User: Which surface does this nanobody cover on its target, a DUF2481 family protein from Bacteroides?

Target: MARKKTKESEVYRYFMLRLTNKEIAKLTDLSERTIQRMIKDGHYKEMAEPQPIAEKARSLRSKGLTYVAIAAALKCSKTSVYNYLKRSSKQ

Starting nanobody: QVQLQESGGGLVQAGGSLRLSCAVSGITFDDYSMYWYRQAPGKQRELVAIIFSDGIAVYADSAKGRFTISRDNTKNTVYLQMDNLKPEDTAVYYCNAYRLGVAYWGQGTQVTVSS

A model of the two together, with the target as the first chain:
């Protein structure tokens, strides 16, 4: 079914599926700048990752995974993994 | 001239319900995603719920299971049904109309939940 009036919901859905801004731009025929703006303005990051990722990172670390392996498993940067493993999470 | 006007706020006891409305004029309402935000004193404004132009609704964790966003495109109005209210829901609630980087805001309506 065509999604002509649902570009915002489509962007949200692809963001929640962890597609990159470049991939989302191709699928929606919107610029990456527009995608970045939608994600920021709509606070999609707050909707996606409120609590479990820091807990997941700590669980994986306790099982012996390296920061690199945790970053790959959680699809985030090594810097993000470092921050999740500190006493307080950021973002 | 674009206008967003919230209504339906007030004082309610914990466990109670309120329904907020936001009537919108001056835009092609069908094309806009509608948002509810809230801001408690001394806190940053936070997103509560979105209803996209296609009618798909999504919720912040604090709202899931208790709040329902809906829209009536024939009345150019978005609603927020708030059930099982808690004191931490006390805030000014704002509606927002958003399309591709353009946003319009209402003035807000106060919701106060007493324990």
């Amino acid at each position: 079914m065509a999604r002509k009036k649902t570009k915002e919901s489509e962007v949200y859905r692809y963001f929640m599926l962890r597609l990159t801004n470049k991939e989302i731009a191709k699928l929606t025929d919107l610029s990456e700048r527009t995608i970045q703006r939608m994600i920021k303005d709509g606070h999609y990051k707050e909707m996606a990752e409120p609590q479990p990722i820091a807990e997941k990172a700590r669980s994986l670390r306790s099982k012996g995974l390296t920061y690199v392996a945790i970053a790959a498993a959680l699809k985030c940067s090594k810097t993000s993994v470092y921050n999740y493993l500190k006493r307080s999470s950021k973002q | 001239q674009v206008q967003l006007q919230e209504s339906g706020g007030g004082l309610v006891q914990a466990g109670g319900s309120l329904r907020l409305s936001c009537a919108v004029s001056g835009i092609t309402f069908d094309d806009y995603s509608m948002y509810w935000y809230r801001q408690a004193p001394g806190k940053q404004r936070e997103l509560v719920a979105i209803i996209f132009s296609d009618g798909i609704a999504v919720y912040a964790d604090s709202a899931k299971g208790r709040f329902t966003i809906s829209r009536d495109n024939t009345k150019n109005t978005v609603y927020l049904q708030m059930d099982n209210l808690k004191p931490e829901d006390t805030a000014v609630y704002y509606c927002n109309a958003y399309r591709l980087g353009v946003a319009y805001w209402g003035q807000g309506t106060q919701v106060t939940v007493s324990s």

Advisor: It covers two neighbouring helical patches. Its CDR2 lies against the target's Glu8, Ser9 and Tyr12, while CDR1, CDR3 and framework residues meet the target's stretch from Asp41 to Pro50. Numbering is sequential along each chain, not an antibody scheme. All structures and binding outcomes here are computed, not measured.

User: True or false: the Tyr98His variant and the starting design are predicted to bind about equally.

Advisor: False; predicted binding is far better, making this the best design so far. In CDR3, Tyr98 hydrogen-bonds to the target's Asp41. His98 does too, and adds a bond to that residue's backbone, so the smaller ring seems to fit better. The binder's Tyr35 also bonds to the target's Gly42 backbone, and Leu100 gains packing, though Tyr37 leaves the target's His43.

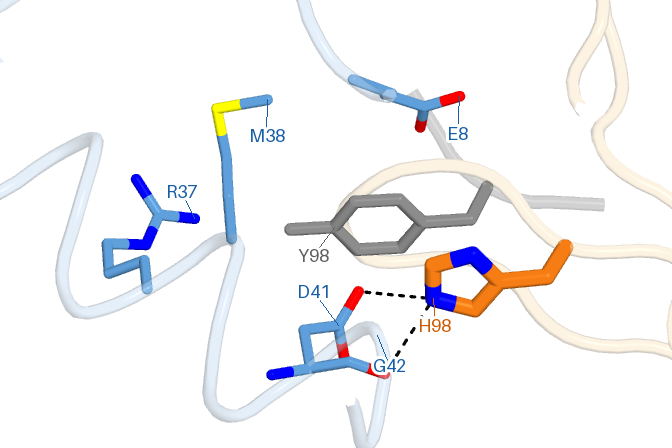
Tyr98His near the target's Asp41 and Gly42, with the old side chain gray, the new one orange and target residues blue. In every panel, a dashed line is a polar contact in that particular model; a bond that most other predictions lack is treated as absent in the text.

User: Would one expect Asp31Trp/Leu100Arg/Ala103Arg to bind less well than the best design so far?

Advisor: No, better binding is expected, and all three carry forward. In CDR3, Arg103 hydrogen-bonds to the target's His43 and Asp41 backbone, where alanine made no lasting contact. Arg100 gives up leucine's packing on the target's Arg37, Met38 and Asp41, and position 31 in CDR1 stays free. The pose shifts: the binder's Tyr37 bonds to His43 and Asp54 to the target's Thr6, while His98 keeps its backbone bond but loses the other. No single mutation can take the credit.

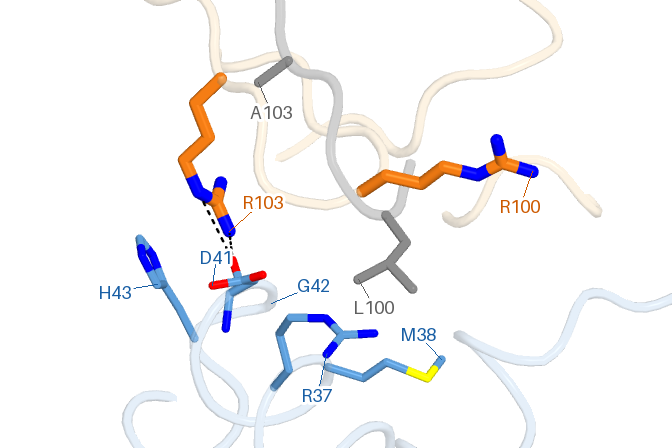
Leu100Arg and Ala103Arg with the target's Arg37, Met38, Asp41 and His43.

User: Is Ser53Ala predicted to bind more strongly?

Advisor: No, it appears comparable and is not kept. Either side chain at this CDR2 position only grazes the target's Thr6, so the serine hydroxyl probably contributes little.

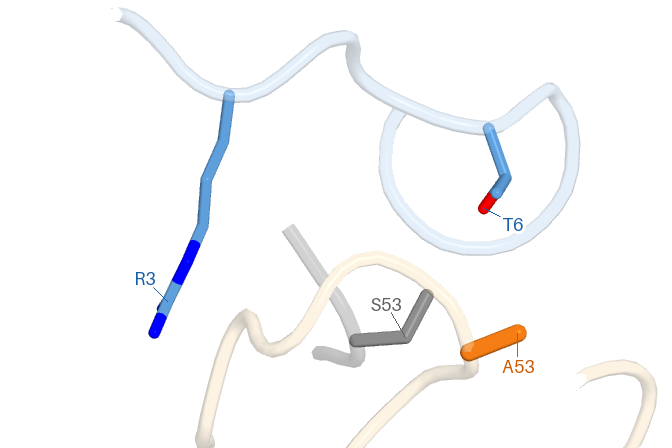
Ser53Ala beside the target's Arg3 and Thr6.

User: With Asp30Glu, would the modelled binder hold on more firmly?

Advisor: No, it is predicted to hold about as firmly, so Asp30 stays. This CDR1 mutation lengthens the side chain and keeps its charge, and neither version makes steady contact with the target.

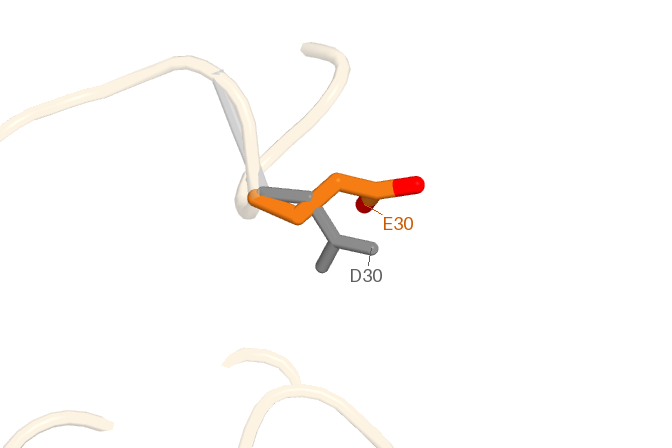
Asp30Glu, with the old binder laid onto the new pose and no target residue close enough to draw.

User: True or false: Val58His leaves predicted binding about equal.

Advisor: False; it is predicted to bind worse and is dropped. Val58 in CDR2 packs against the target's Tyr12 and Met47, whereas histidine keeps only Tyr12. A compact nonpolar group seems to suit that greasy pair better, even though the binder's Arg103 gains a bond to the target's Gly42 backbone.

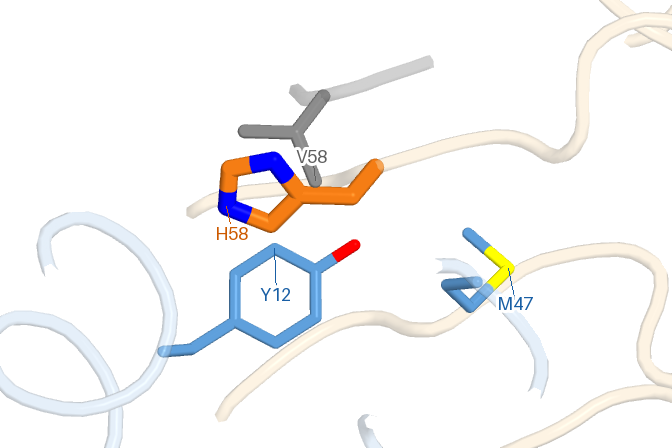
Val58His with the target's Tyr12 and Met47.

User: Is the reversal, His98Tyr, expected to bind less well?

Advisor: Yes, it is predicted to bind far less well, so His98 stays. Tyrosine still rests against the target's Asp41 but lacks the bond to its backbone. The binder's Asp54 and Arg103 also lose bonds to the target's Thr6 and His43, respectively. Histidine wins in both backgrounds, which suggests that this backbone bond matters.

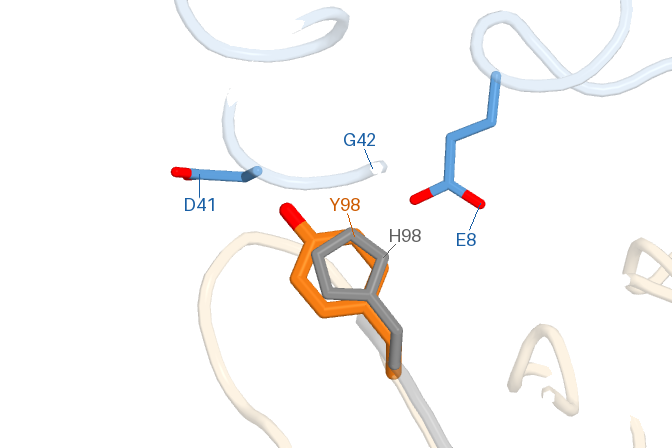
His98Tyr near the target's Glu8, Asp41 and Gly42.

User: Is Tyr59Asp predicted to bind more strongly?

Advisor: No, its predicted binding is far weaker, with no reliable pose, and it is discarded. Tyr59 in CDR2 merely brushes the target's Met47, so its contacts do not explain this. The ring may support the nanobody's own structure.

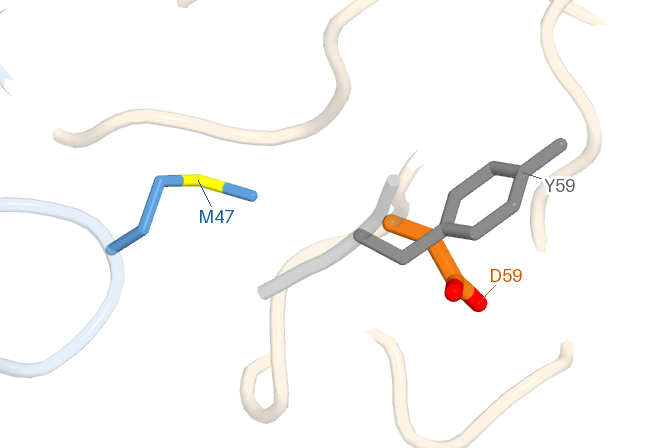
Tyr59Asp laid onto the earlier design's pose, near the target's Met47.

User: Would Phe52Tyr give a firmer predicted hold?

Advisor: No, a far looser one is predicted, and Phe52 stays. This CDR2 ring nestles among the target's Glu8, Ser9, Tyr12 and Tyr44. With tyrosine, no convincing complex emerges, perhaps because the site has neither room nor a partner for the added hydroxyl.

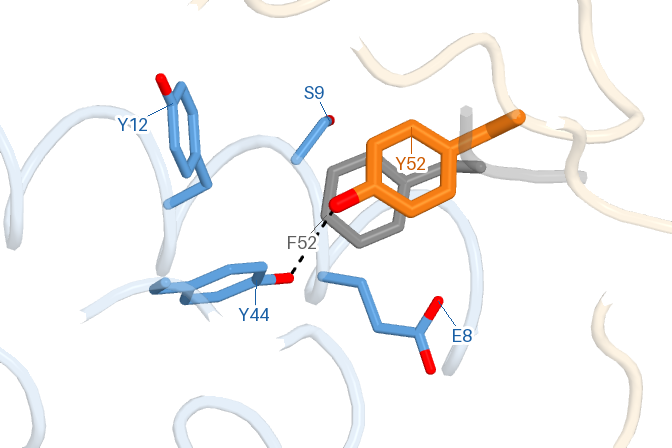
Phe52Tyr among the target's Glu8, Ser9, Tyr12 and Tyr44.

User: True or false: Ile50Pro is predicted to bind about as well as the best design so far.

Advisor: False; predicted binding is far worse, so it is set aside. Ile50 only skims the target's Gly42 and Met47, yet the variant has no dependable pose. Proline lacks a backbone NH and may distort the strand leading into the CDR2 loop.

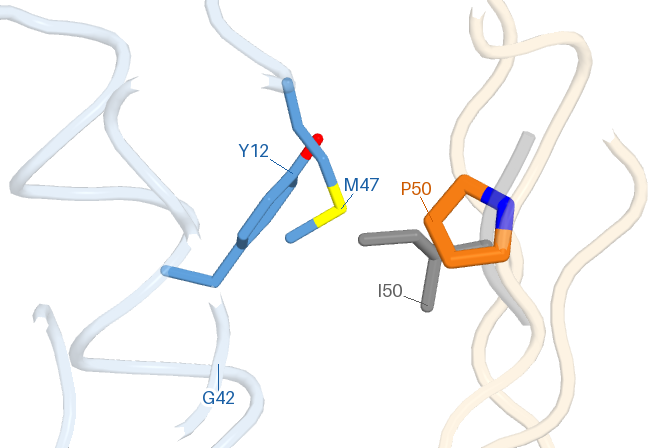
Ile50Pro near the target's Tyr12, Gly42 and Met47.

User: Would one expect Arg103Phe to bind less well?

Advisor: Yes, it is expected to bind far more weakly, and Arg103 stays. Phenylalanine still lies against the target's His43 but cannot reproduce arginine's hydrogen bonds to it or to the Asp41 backbone. Bulk alone is apparently not enough.

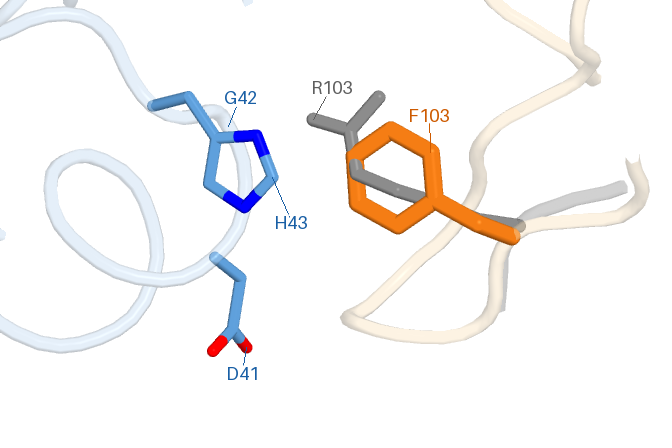
Arg103Phe with the target's Asp41, Gly42 and His43.

User: Is Asp54Ser/Gly101Pro/Arg103Val predicted to bind more strongly?

Advisor: No, it is predicted to bind far more weakly, cannot be placed with confidence, and is not kept. In CDR2, Asp54 bonds to the target's Thr6 and Ser9, which the shorter serine may not reach. Gly101 hardly meets the target's Asp41, but proline could constrain CDR3, and valine lacks Arg103's hydrogen-bond donors. Their separate effects are unknown.

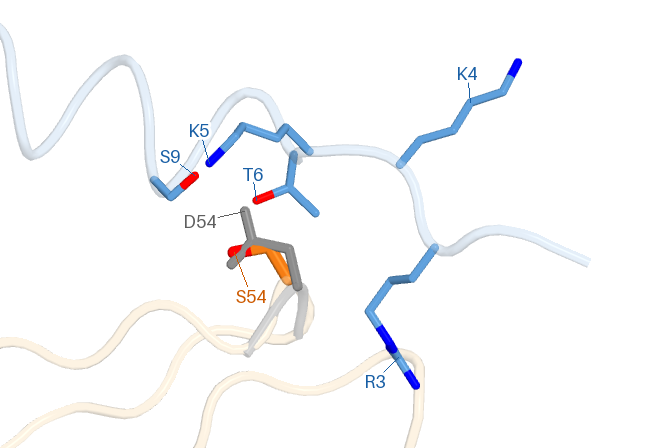
Asp54Ser laid onto the earlier design's pose, near the target's Lys5, Thr6 and Ser9.

User: With Ser53Asp, would the modelled grip be firmer?

Advisor: Yes, the modelled grip is firmer, and this becomes the best design so far. Where serine just grazed the target's Thr6, aspartate bonds to its side chain and backbone and forms a salt bridge with the target's Arg3. Asp53's own backbone bonds to the target's Lys5. The binder's Asp54 gives up Thr6, while Trp31 settles against Arg3 and Ser33 regains a bond to the target's Glu8. Negative charge plausibly suits this basic loop, offering what neither serine nor alanine can.

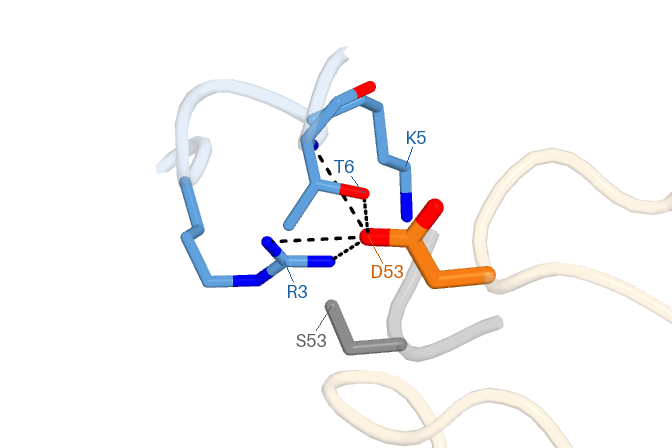
Ser53Asp with the target's Arg3, Lys5 and Thr6.

User: True or false: Phe52Pro leaves predicted binding about equal.

Advisor: False; it is predicted to be far worse and is dropped. No trustworthy pose remains once the ring against the target's Glu8, Ser9, Tyr12 and Tyr44 is gone. Proline probably underfills the site and may bend CDR2. Together with the tyrosine result, this suggests a close fit to phenylalanine.

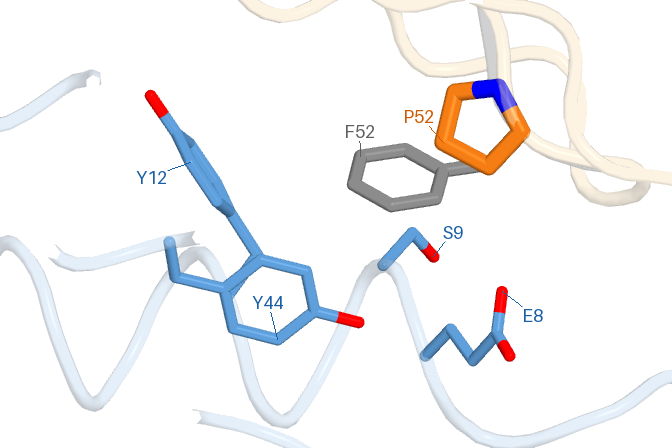
Phe52Pro laid onto the earlier design's pose, among the target's Glu8, Ser9, Tyr12 and Tyr44.

User: Is Arg103Ser expected to bind less well?

Advisor: Yes, its predicted binding is far weaker, with no settled pose, so Arg103 remains. Serine is polar but probably too short to reach the target's His43 and Asp41 backbone. This position seems to need both length and hydrogen-bond donors.

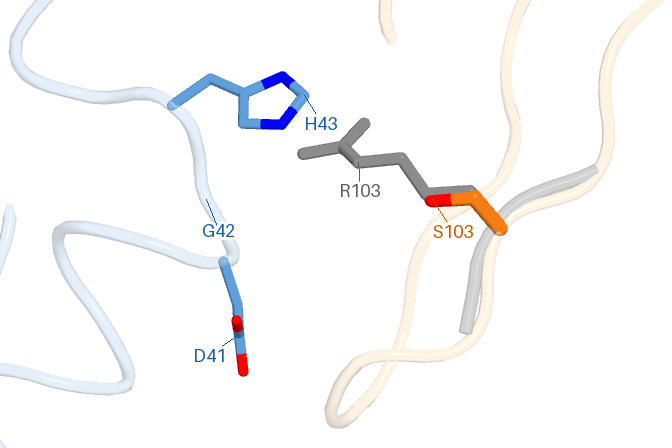
Arg103Ser laid onto the earlier design's pose, near the target's Asp41, Gly42 and His43.

User: Is Asp53Gly/Val58Glu/His98Tyr predicted to bind more strongly?

Advisor: No, it is predicted to bind far more weakly, lacks a credible pose, and is discarded. Glycine removes the carboxylate that meets the target's Arg3 and Thr6, glutamate brings charge to the target's nonpolar Tyr12 and Met47 patch, and tyrosine replaces the histidine bonded to the target's Asp41 backbone. Each could hurt, but the blame cannot be divided.

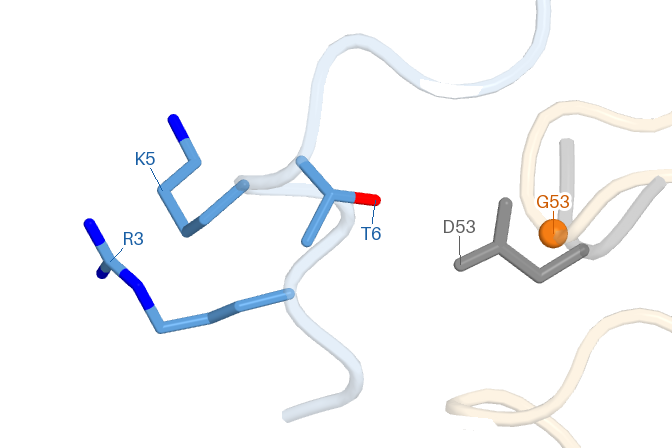
Asp53Gly beside the target's Arg3, Lys5 and Thr6.

User: Would Ile56Leu give a firmer predicted hold?

Advisor: No, the computed hold is far looser, so Ile56 stays. Leucine keeps this CDR2 position's contact with the target's Ser9 and also reaches Arg13. However, the binder's Trp31 and Asp53 lose their contact and salt bridge with the target's Arg3, and Asp53 loses its bond to Lys5. The different branching may nudge CDR2 out of line with that loop.

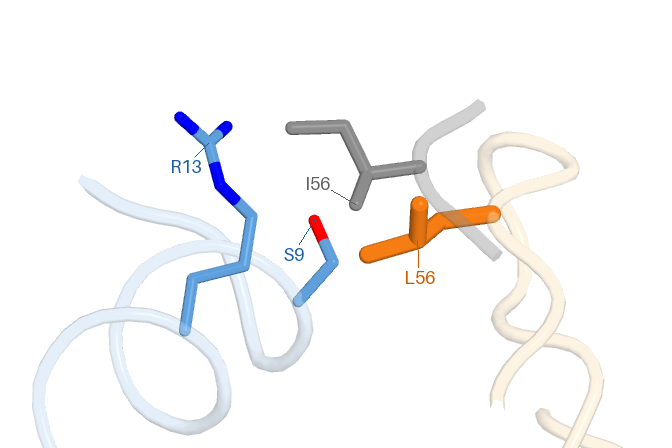
Ile56Leu with the target's Ser9 and Arg13.

User: Which design is best overall?

Advisor: The one carrying Asp31Trp/Ser53Asp/Tyr98His/Leu100Arg/Ala103Arg. It is predicted to bind far better than the start, though its modelled interface is only moderately certain.

Final nanobody: QVQLQESGGGLVQAGGSLRLSCAVSGITFDWYSMYWYRQAPGKQRELVAIIFDDGIAVYADSAKGRFTISRDNTKNTVYLQMDNLKPEDTAVYYCNAHRRGVRYWGQGTQVTVSS

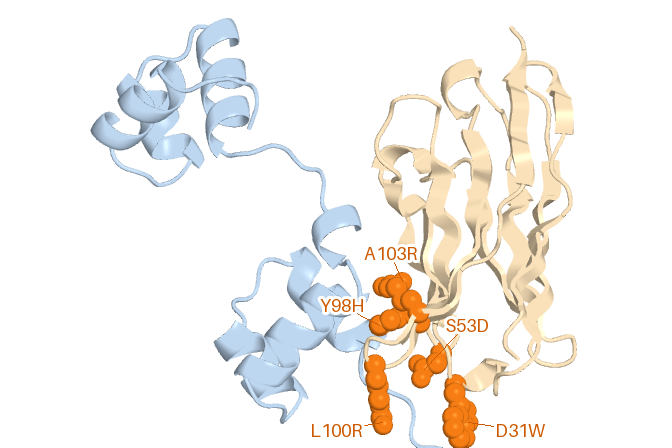
The final complex, with the target pale blue, the binder pale orange and side chains that differ from the start as orange spheres.

User: What does this target want from a binder?

Advisor: The predictions favor a nonpolar core with polar anchors on either side. The core is the binder's Phe52 among the target's Glu8, Ser9, Tyr12 and Tyr44, with Ile56 on Ser9 and a compact Val58 on Tyr12 and Met47. On one side, an acidic residue at binder position 53 engages the target's Arg3 and Thr6, while Asp54 bonds to Ser9. On the other, His98 and the long Arg103 bond to the target's Asp41 backbone, supported by the binder's Tyr35 at Gly42 and by Tyr37 and Arg103 at His43.

The predictions disfavor tyrosine at binder positions 52 or 98, proline at 50 or 52, leucine at 56, histidine at 58, and short or nonpolar replacements for Arg103. They also argue against aspartate at 59, despite how little that position touches the target.